Mutating a nanobody against a bacterial cytoplasmic protein

The target was a bacterial cytoplasmic protein, or possibly one domain of it: MSPETKDQKIKVVSYSGYRGEEIPRSLIIDGKKINVVEIIKTWIEEDLMTRKVRRAFYLKGSDGLKHTIYYNENSMEWFYKIKI

The starting binder was this nanobody, numbered sequentially along its chain: QVQLVESGGGSVQAGGSLRLSCAASGNTSSLYFMGWFRQGPGKEREGVASILTRSGNTYYTDSVKGRFTISQDNAKNTIYLQMNSLKPEDTAMYFCAGTSNYIPYVLRPSAYGYWGRGTQVTVSS

Co-folded model of the target and the binder:
């Protein structure tokens, strides 16, 4: 079972960065909009079994909370990472 | 407003089982997460299990994985905690909690705004 099967698919309003990378501006989760106030950290993950590449973002939202989301570059879909 | 009422606590010998229930009332459709938390003697309140109510996805602290199961009955606005293979270290006051926020850390007490009064679970050796 892959992490994406358990993670929440979300909508993200994004823009293309200088190198064509998708950069999030706001998150839309079950109709609730959270604006991105600050991108704190970014990184790239690759699943060696599936070769899926994910661009991850740790960010501060307008709700005052810090969130982790990722963009699957193969499927062009965004996911919310729930943590313990 | 949401009210949460726990039941099902009690005393049991090690290896035994208990099932906790938490009935939610009020504006329960606004809740995104519900969960179980516990506070043992001399310890801080810790997350045990939580459920994302819309999807049914469940999350557990490591010490209870394989022994405890959180579940929900949407028709009754109720969540449950089935506790099997109980150990003395599971002794604690158990609390039901809920939040109307979509939260990043689902077992952190500070993420939850609605709390029940708690039900005592005592596991003797």
């Amino acid at each position: 079972m892959s992490p994406e099967t358990k993670d929440q698919k979300i909508k993200v309003v994004s823009y293309s960065g200088y190198r064509g990378e998708e950069i999030p501006r706001s998150l839309i989760i079950d109709g609730k909009k959270i604006n991105v106030v600050e991108i704190i950290k970014t990184w790239i993950e690759e699943d060696l079994m599936t070769r899926k590449v994910r661009r991850a973002f740790y960010l501060k939202g307008s709700d005052g909370l810090k969130h982790t989301i990722y963009y699957n570059e193969n499927s062009m879909e965004w996911f919310y990472k729930i943590k313990i | 407003q949401v009210q949460l009422v726990e039941s099902g606590g009690g005393s049991v010998q090690a290896g035994g089982s208990l099932r906790l229930s938490c009935a939610a009332s009020g504006n329960t459709s606004s809740l995104y997460f519900m969960g179980w938390f516990r506070q043992g003697p001399g310890k801080e309140r810790e997350g045990v299990a939580s459920i994302l109510t819309r999807s049914g996805n469940t999350y557990y602290t490591d010490s209870v994985k394989g022994r405890f199961t959180i579940s929900q009955d949407n028709a009754k606005n109720t969540i449950y905690l089935q506790m099997n293979s109980l150990k003395p270290e599971d002794t604690a006051m158990y609390f039901c909690a809920g939040t109307s926020n979509y939260i990043p850390y689902v077992l952190r007490p500070s993420a939850y705004g609605y709390w029940g009064r708690g039900t005592q679970v005592t596991v003797s050796s």

All structures and effects on binding were computed, not measured, and each outcome reflects how a structure prediction model judged the interface.

1. The mutation I103E was predicted to weaken binding. I103, in the binder's CDR3 loop, had only grazed target Y80, yet with glutamate there the nanobody could not be placed on the target with confidence. The nearby target surface was largely hydrophobic and included the acidic D63, so it was probably a poor setting for a negative charge.

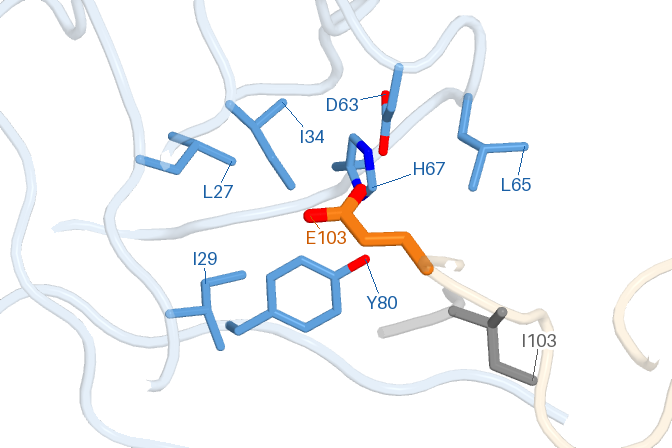
I103E laid onto the earlier design's pose, with the old side chain gray, the new one orange and target residues, including I34, D63, L65 and Y80, blue. The close-ups each come from a single predicted structure, whose polar contacts are dashed; a bond that most other predictions lack is treated as absent in the text.

2. The candidate L52V/Y105P underperformed the starting design in silico. L52 in CDR2 had lightly touched target Q8 and I82, while Y105 in CDR3 had rested against target K83 and I84. No reliable pose emerged. Proline removed an aromatic ring and may have distorted the loop, but its effect could not be separated from that of L52V.

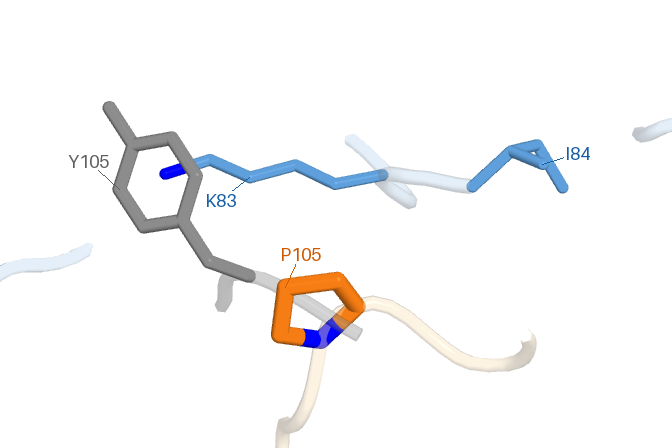
Y105P beside target K83 and I84.

3. Y102R/V106T, both in CDR3, was predicted to be damaging. Binder Y102 had hydrogen-bonded to target Q8 and lain against Q8, I29 and Y80. Binder V106 had contacted target I82 and shared a backbone hydrogen bond with K83. Both mutations put more polar groups near hydrophobic side chains, which may explain why the modelled complex became uncertain, although either could have been responsible.

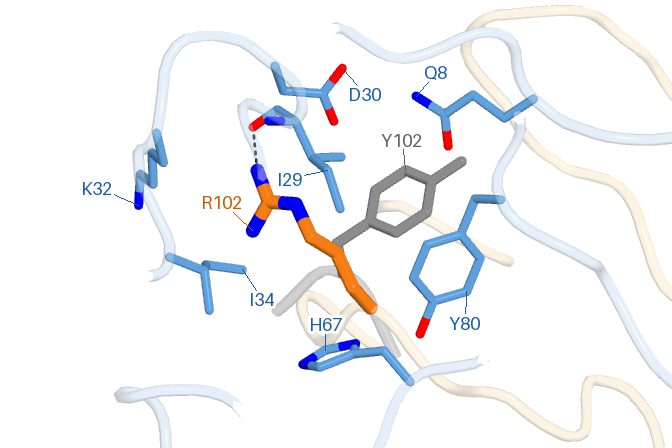
Y102R among target Q8, I29, K32 and Y80.

4. Y105D was predicted to be harmful. The binder's tyrosine had covered target K83 and I84, and with aspartate no convincing binding mode was found. An aspartate can pair with a lysine, but that possibility apparently did not make up for losing the broad ring.

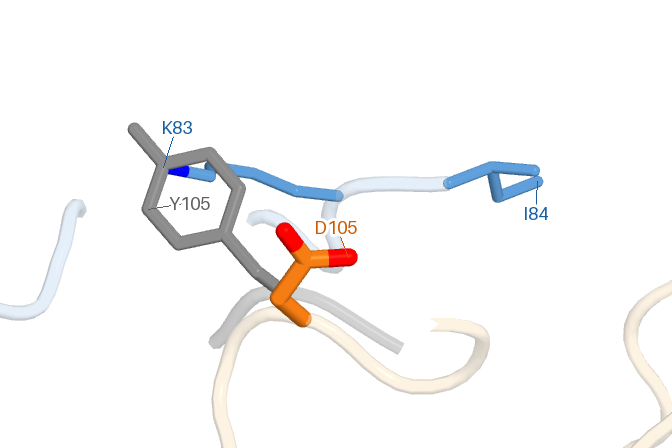
Y105D beside target K83 and I84.

5. N57S in CDR2 was predicted to be tolerated, with binding about unchanged. The asparagine had hydrogen-bonded to the backbone of target K6, which the shorter serine scarcely reached. That bond therefore seemed to contribute little. The starting design remained the best design so far.

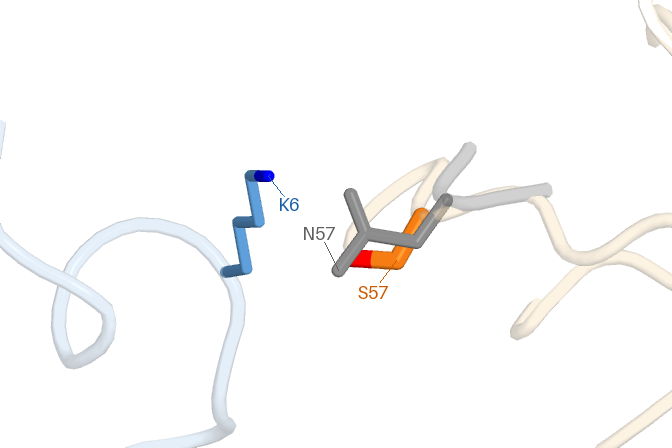
N57S next to target K6.

6. P104D in CDR3 was predicted to strengthen binding. Proline had offered only a backbone hydrogen bond with target K83. Aspartate kept that bond, added a salt bridge to the same lysine and settled against target Y80. Elsewhere, binder Y59 gained contact with target K6. An acid seemed better placed to meet the lysine here than at position 105, and P104D was carried forward.

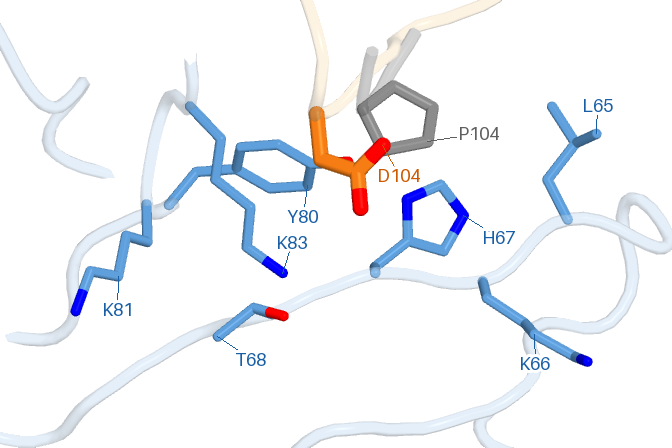
P104D with target K66, Y80, K81 and K83.

7. Y105S underperformed the best design so far in silico. Where tyrosine had leaned on target K83 and I84, serine merely brushed K83, and binder N57 also lost its packing against target K6. Together with the aspartate and proline candidates, this suggested that position 105 needed a large side chain to cover the end of the target chain.

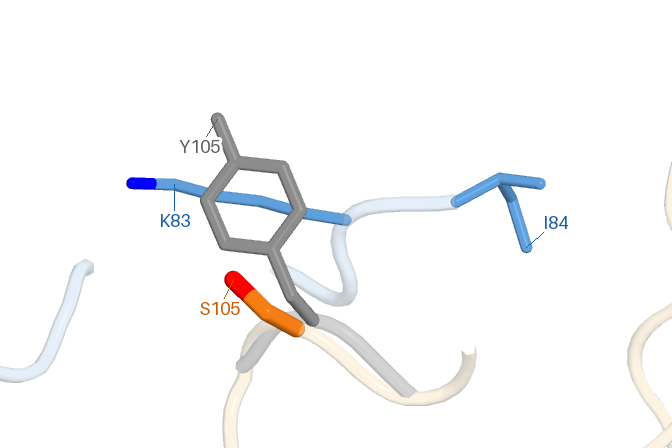
Y105S beside target K83 and I84.

8. Y59W/Y102I was predicted to strengthen binding greatly. In CDR2, W59 kept the tyrosine's hydrogen bond to the backbone of target K6 and its contacts with I82 and I84, though not its packing against K6. In CDR3, I102 retained target I29 and Y80 and also reached K32, I34 and H67, suggesting that a compact, branched side chain fitted more closely among these strand residues. Around target D30, binder L52 gained a contact and binder R54 and S55 gained backbone hydrogen bonds, while the R54 salt bridge disappeared. Packing of binder F33 on target I82 and of binder N57 on target K6 was also lost. This candidate alone could not divide the credit between its mutations, and both were carried forward alongside P104D.

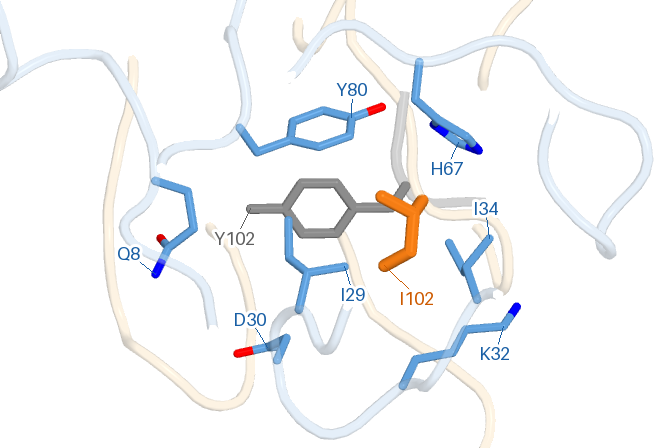
Y102I among target I29, K32, I34, H67 and Y80.

9. Against the new best design so far, W59Y/Y105S was predicted to be highly damaging. The restored binder Y59 contacted target K6, I82 and I84, but hydrogen-bonded to Q8 in place of the K6 backbone. Binder S105 hardly touched target K83, against which the tyrosine had rested. Both side chains became smaller, so both may have contributed.

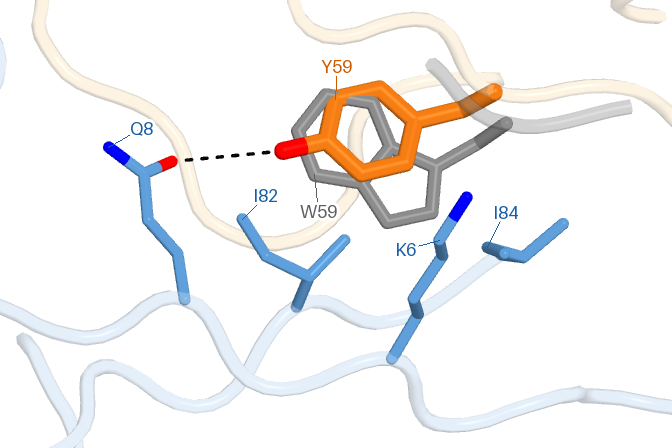
W59Y with target K6, Q8, I82 and I84.

10. The single mutation I102F underperformed by a wide margin in silico. Phenylalanine kept target I29 and Y80, touched Q8 and made a backbone hydrogen bond to Y80, but lost K32, I34 and H67. The new contacts of binder L52, R54 and S55 with target D30 vanished as the R54 salt bridge returned, and binder F33 and Y105 regained target I82 and I84, respectively. Hydrophobicity alone was apparently insufficient, and shape at position 102 seemed to influence how CDR2 sat as well.

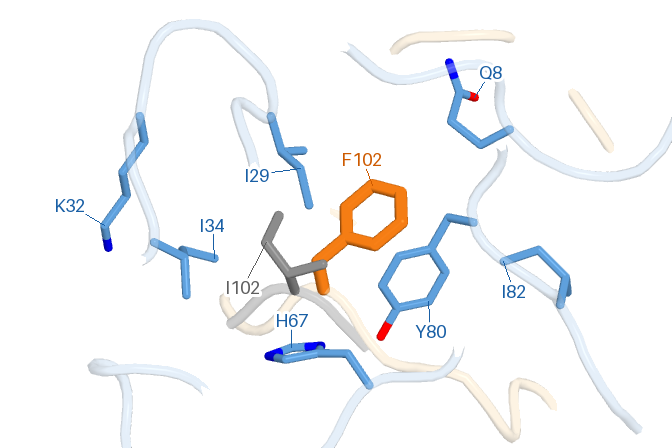
I102F among target Q8, I29, K32, I34, H67 and Y80.

11. I102A/D104V was predicted to weaken binding severely, and no dependable pose was obtained. Alanine was presumably too short to span target I29, K32, I34, H67 and Y80 as isoleucine had, and valine could not replace the aspartate's salt bridge to target K83. The cost of each mutation remained unresolved.

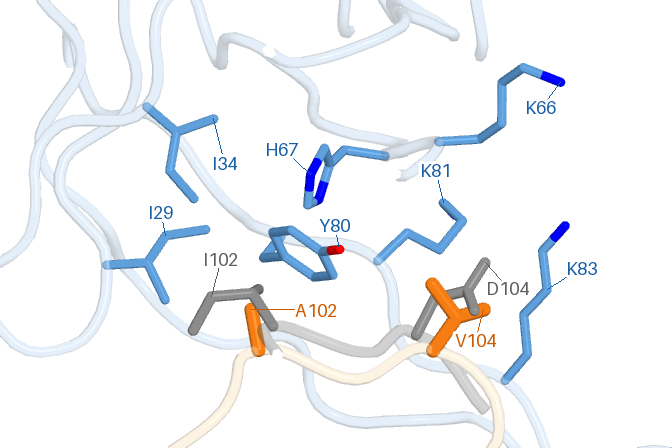
I102A/D104V with target I29, I34, H67, Y80 and K83.

12. The reversion D104P was predicted to be very harmful. The backbone hydrogen bond with target K83 survived, but the salt bridge and the packing against Y80 and K83 did not. Binder L52, R54 and S55 again lost their newer contacts with target D30, while the R54 salt bridge and the contact of binder F33 with target I82 returned. The aspartate thus appeared to matter both locally and for the seating of CDR2.

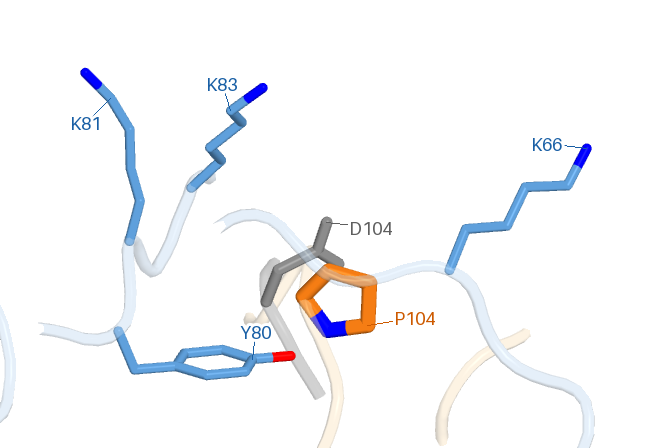
D104P with target K66, Y80, K81 and K83.

13. Combined as I102F/D104P, two of these mutations underperformed heavily in silico. Binder F102 met target Q8, I29, Y80 and I82 but missed K32, I34 and H67, and binder P104 kept only the backbone bond with target K83. Contacts elsewhere shifted much as they had with each single mutation, so neither appeared to compensate for the other.

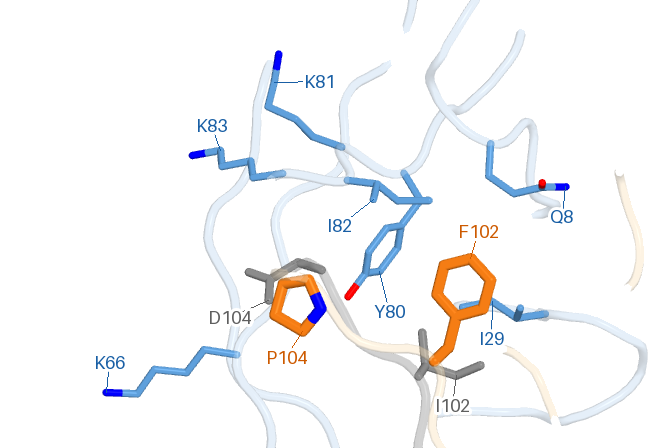
I102F/D104P with target Q8, I29, Y80, I82 and K83.

14. For D104P/Y105S, the prediction was much weaker binding. Binder D104 and Y105 had both pressed against target K83, with D104 also pairing with its charge. Replacing both probably left that lysine poorly held, although the complex was too uncertain for new contacts to be read.

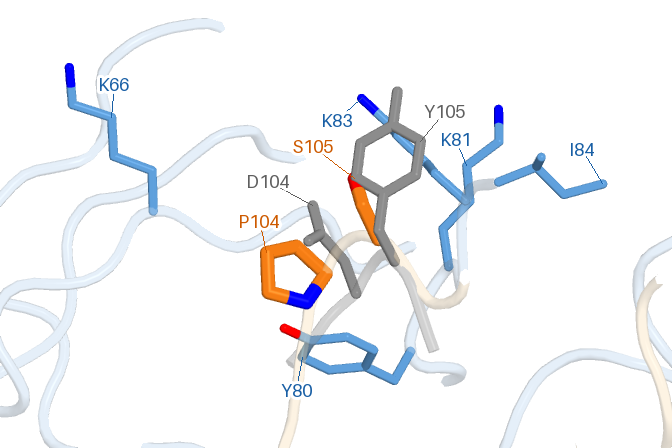
D104P/Y105S with target Y80, K83 and I84.

15. On its own, W59Y was predicted to weaken binding. Tyrosine still contacted target I82 and I84 and added packing against K6, but lacked the tryptophan's hydrogen bond to the K6 backbone. This isolated a benefit of tryptophan, perhaps from that bond or its larger ring. The loss was smaller than with W59Y/Y105S, again pointing to a role for binder Y105.

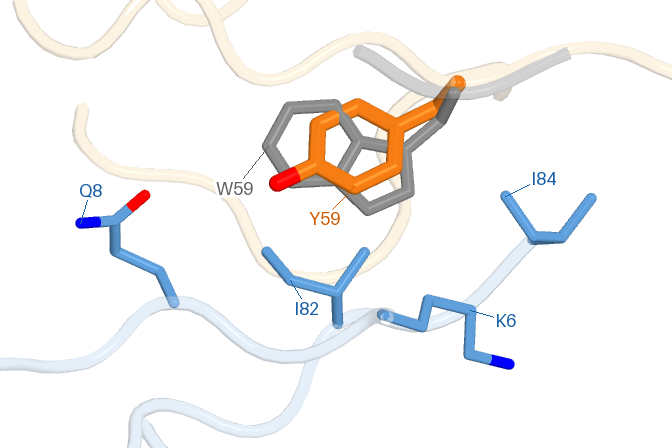
W59Y beside target K6, Q8, I82 and I84.

16. D104P/A111E was predicted to be strongly damaging. Proline again gave up the salt bridge to target K83 and the packing against Y80 and K83, keeping the backbone bond. Position 111 in CDR3 made no lasting target contact as either alanine or glutamate. Since D104P alone had been very costly, it could account for the result, leaving the effect of A111E unknown.

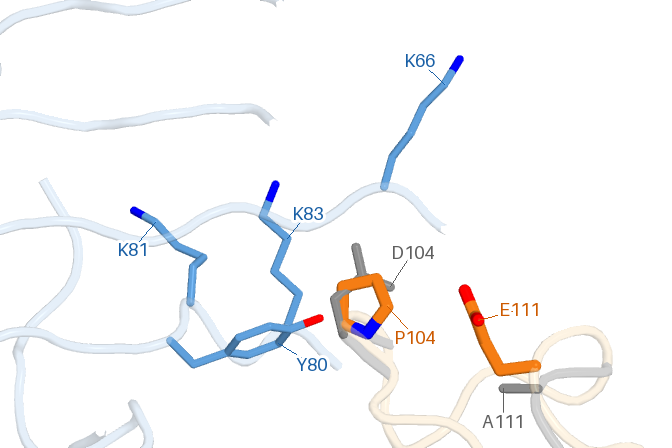
D104P/A111E, with target K66, Y80, K81 and K83.

The best design overall was candidate 8, which carried Y59W/Y102I/P104D, had a confidently modelled interface and far outperformed the starting nanobody in silico: QVQLVESGGGSVQAGGSLRLSCAASGNTSSLYFMGWFRQGPGKEREGVASILTRSGNTWYTDSVKGRFTISQDNAKNTIYLQMNSLKPEDTAMYFCAGTSNIIDYVLRPSAYGYWGRGTQVTVSS

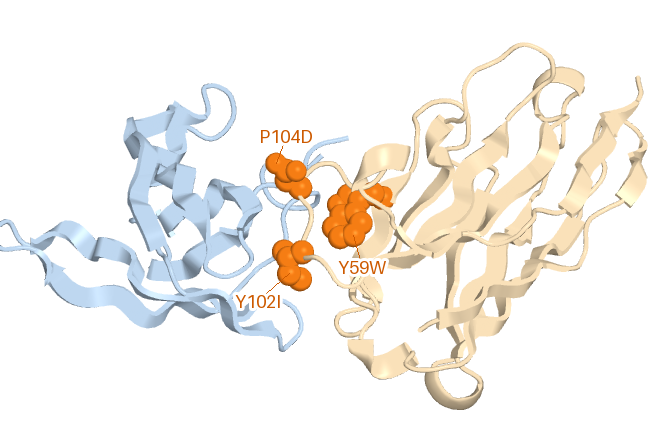
The whole final complex, with the target pale blue, the binder pale orange and the side chains of Y59W/Y102I/P104D as orange spheres.

Against this target, the predictions favored an interface built around CDR3. Binder position 102 did best with a branched aliphatic side chain, isoleucine, lying among target I29, K32, I34, H67 and Y80. Position 104 favored aspartate, which paired with target K83, and position 105 favored tyrosine against the same lysine. Binder D104 and V106 also held that lysine's backbone, while binder V106 and L107 covered target I82 and I84. In CDR2, tryptophan was preferred to tyrosine at position 59, and position 57 had tolerated serine in the starting design. Backbone hydrogen bonds from binder R54 and S55 to target D30 accompanied the best result, whereas the R54 salt bridge appeared dispensable.

The predictions argued against phenylalanine at binder position 102, proline at 104, serine at 105, and glutamate at 103 or aspartate at 105, even though an acid was favored between them. Candidates with alanine or arginine at 102, valine at 104, proline at 105 or threonine at 106 also fared poorly, but each carried a second mutation, so those warnings were less certain.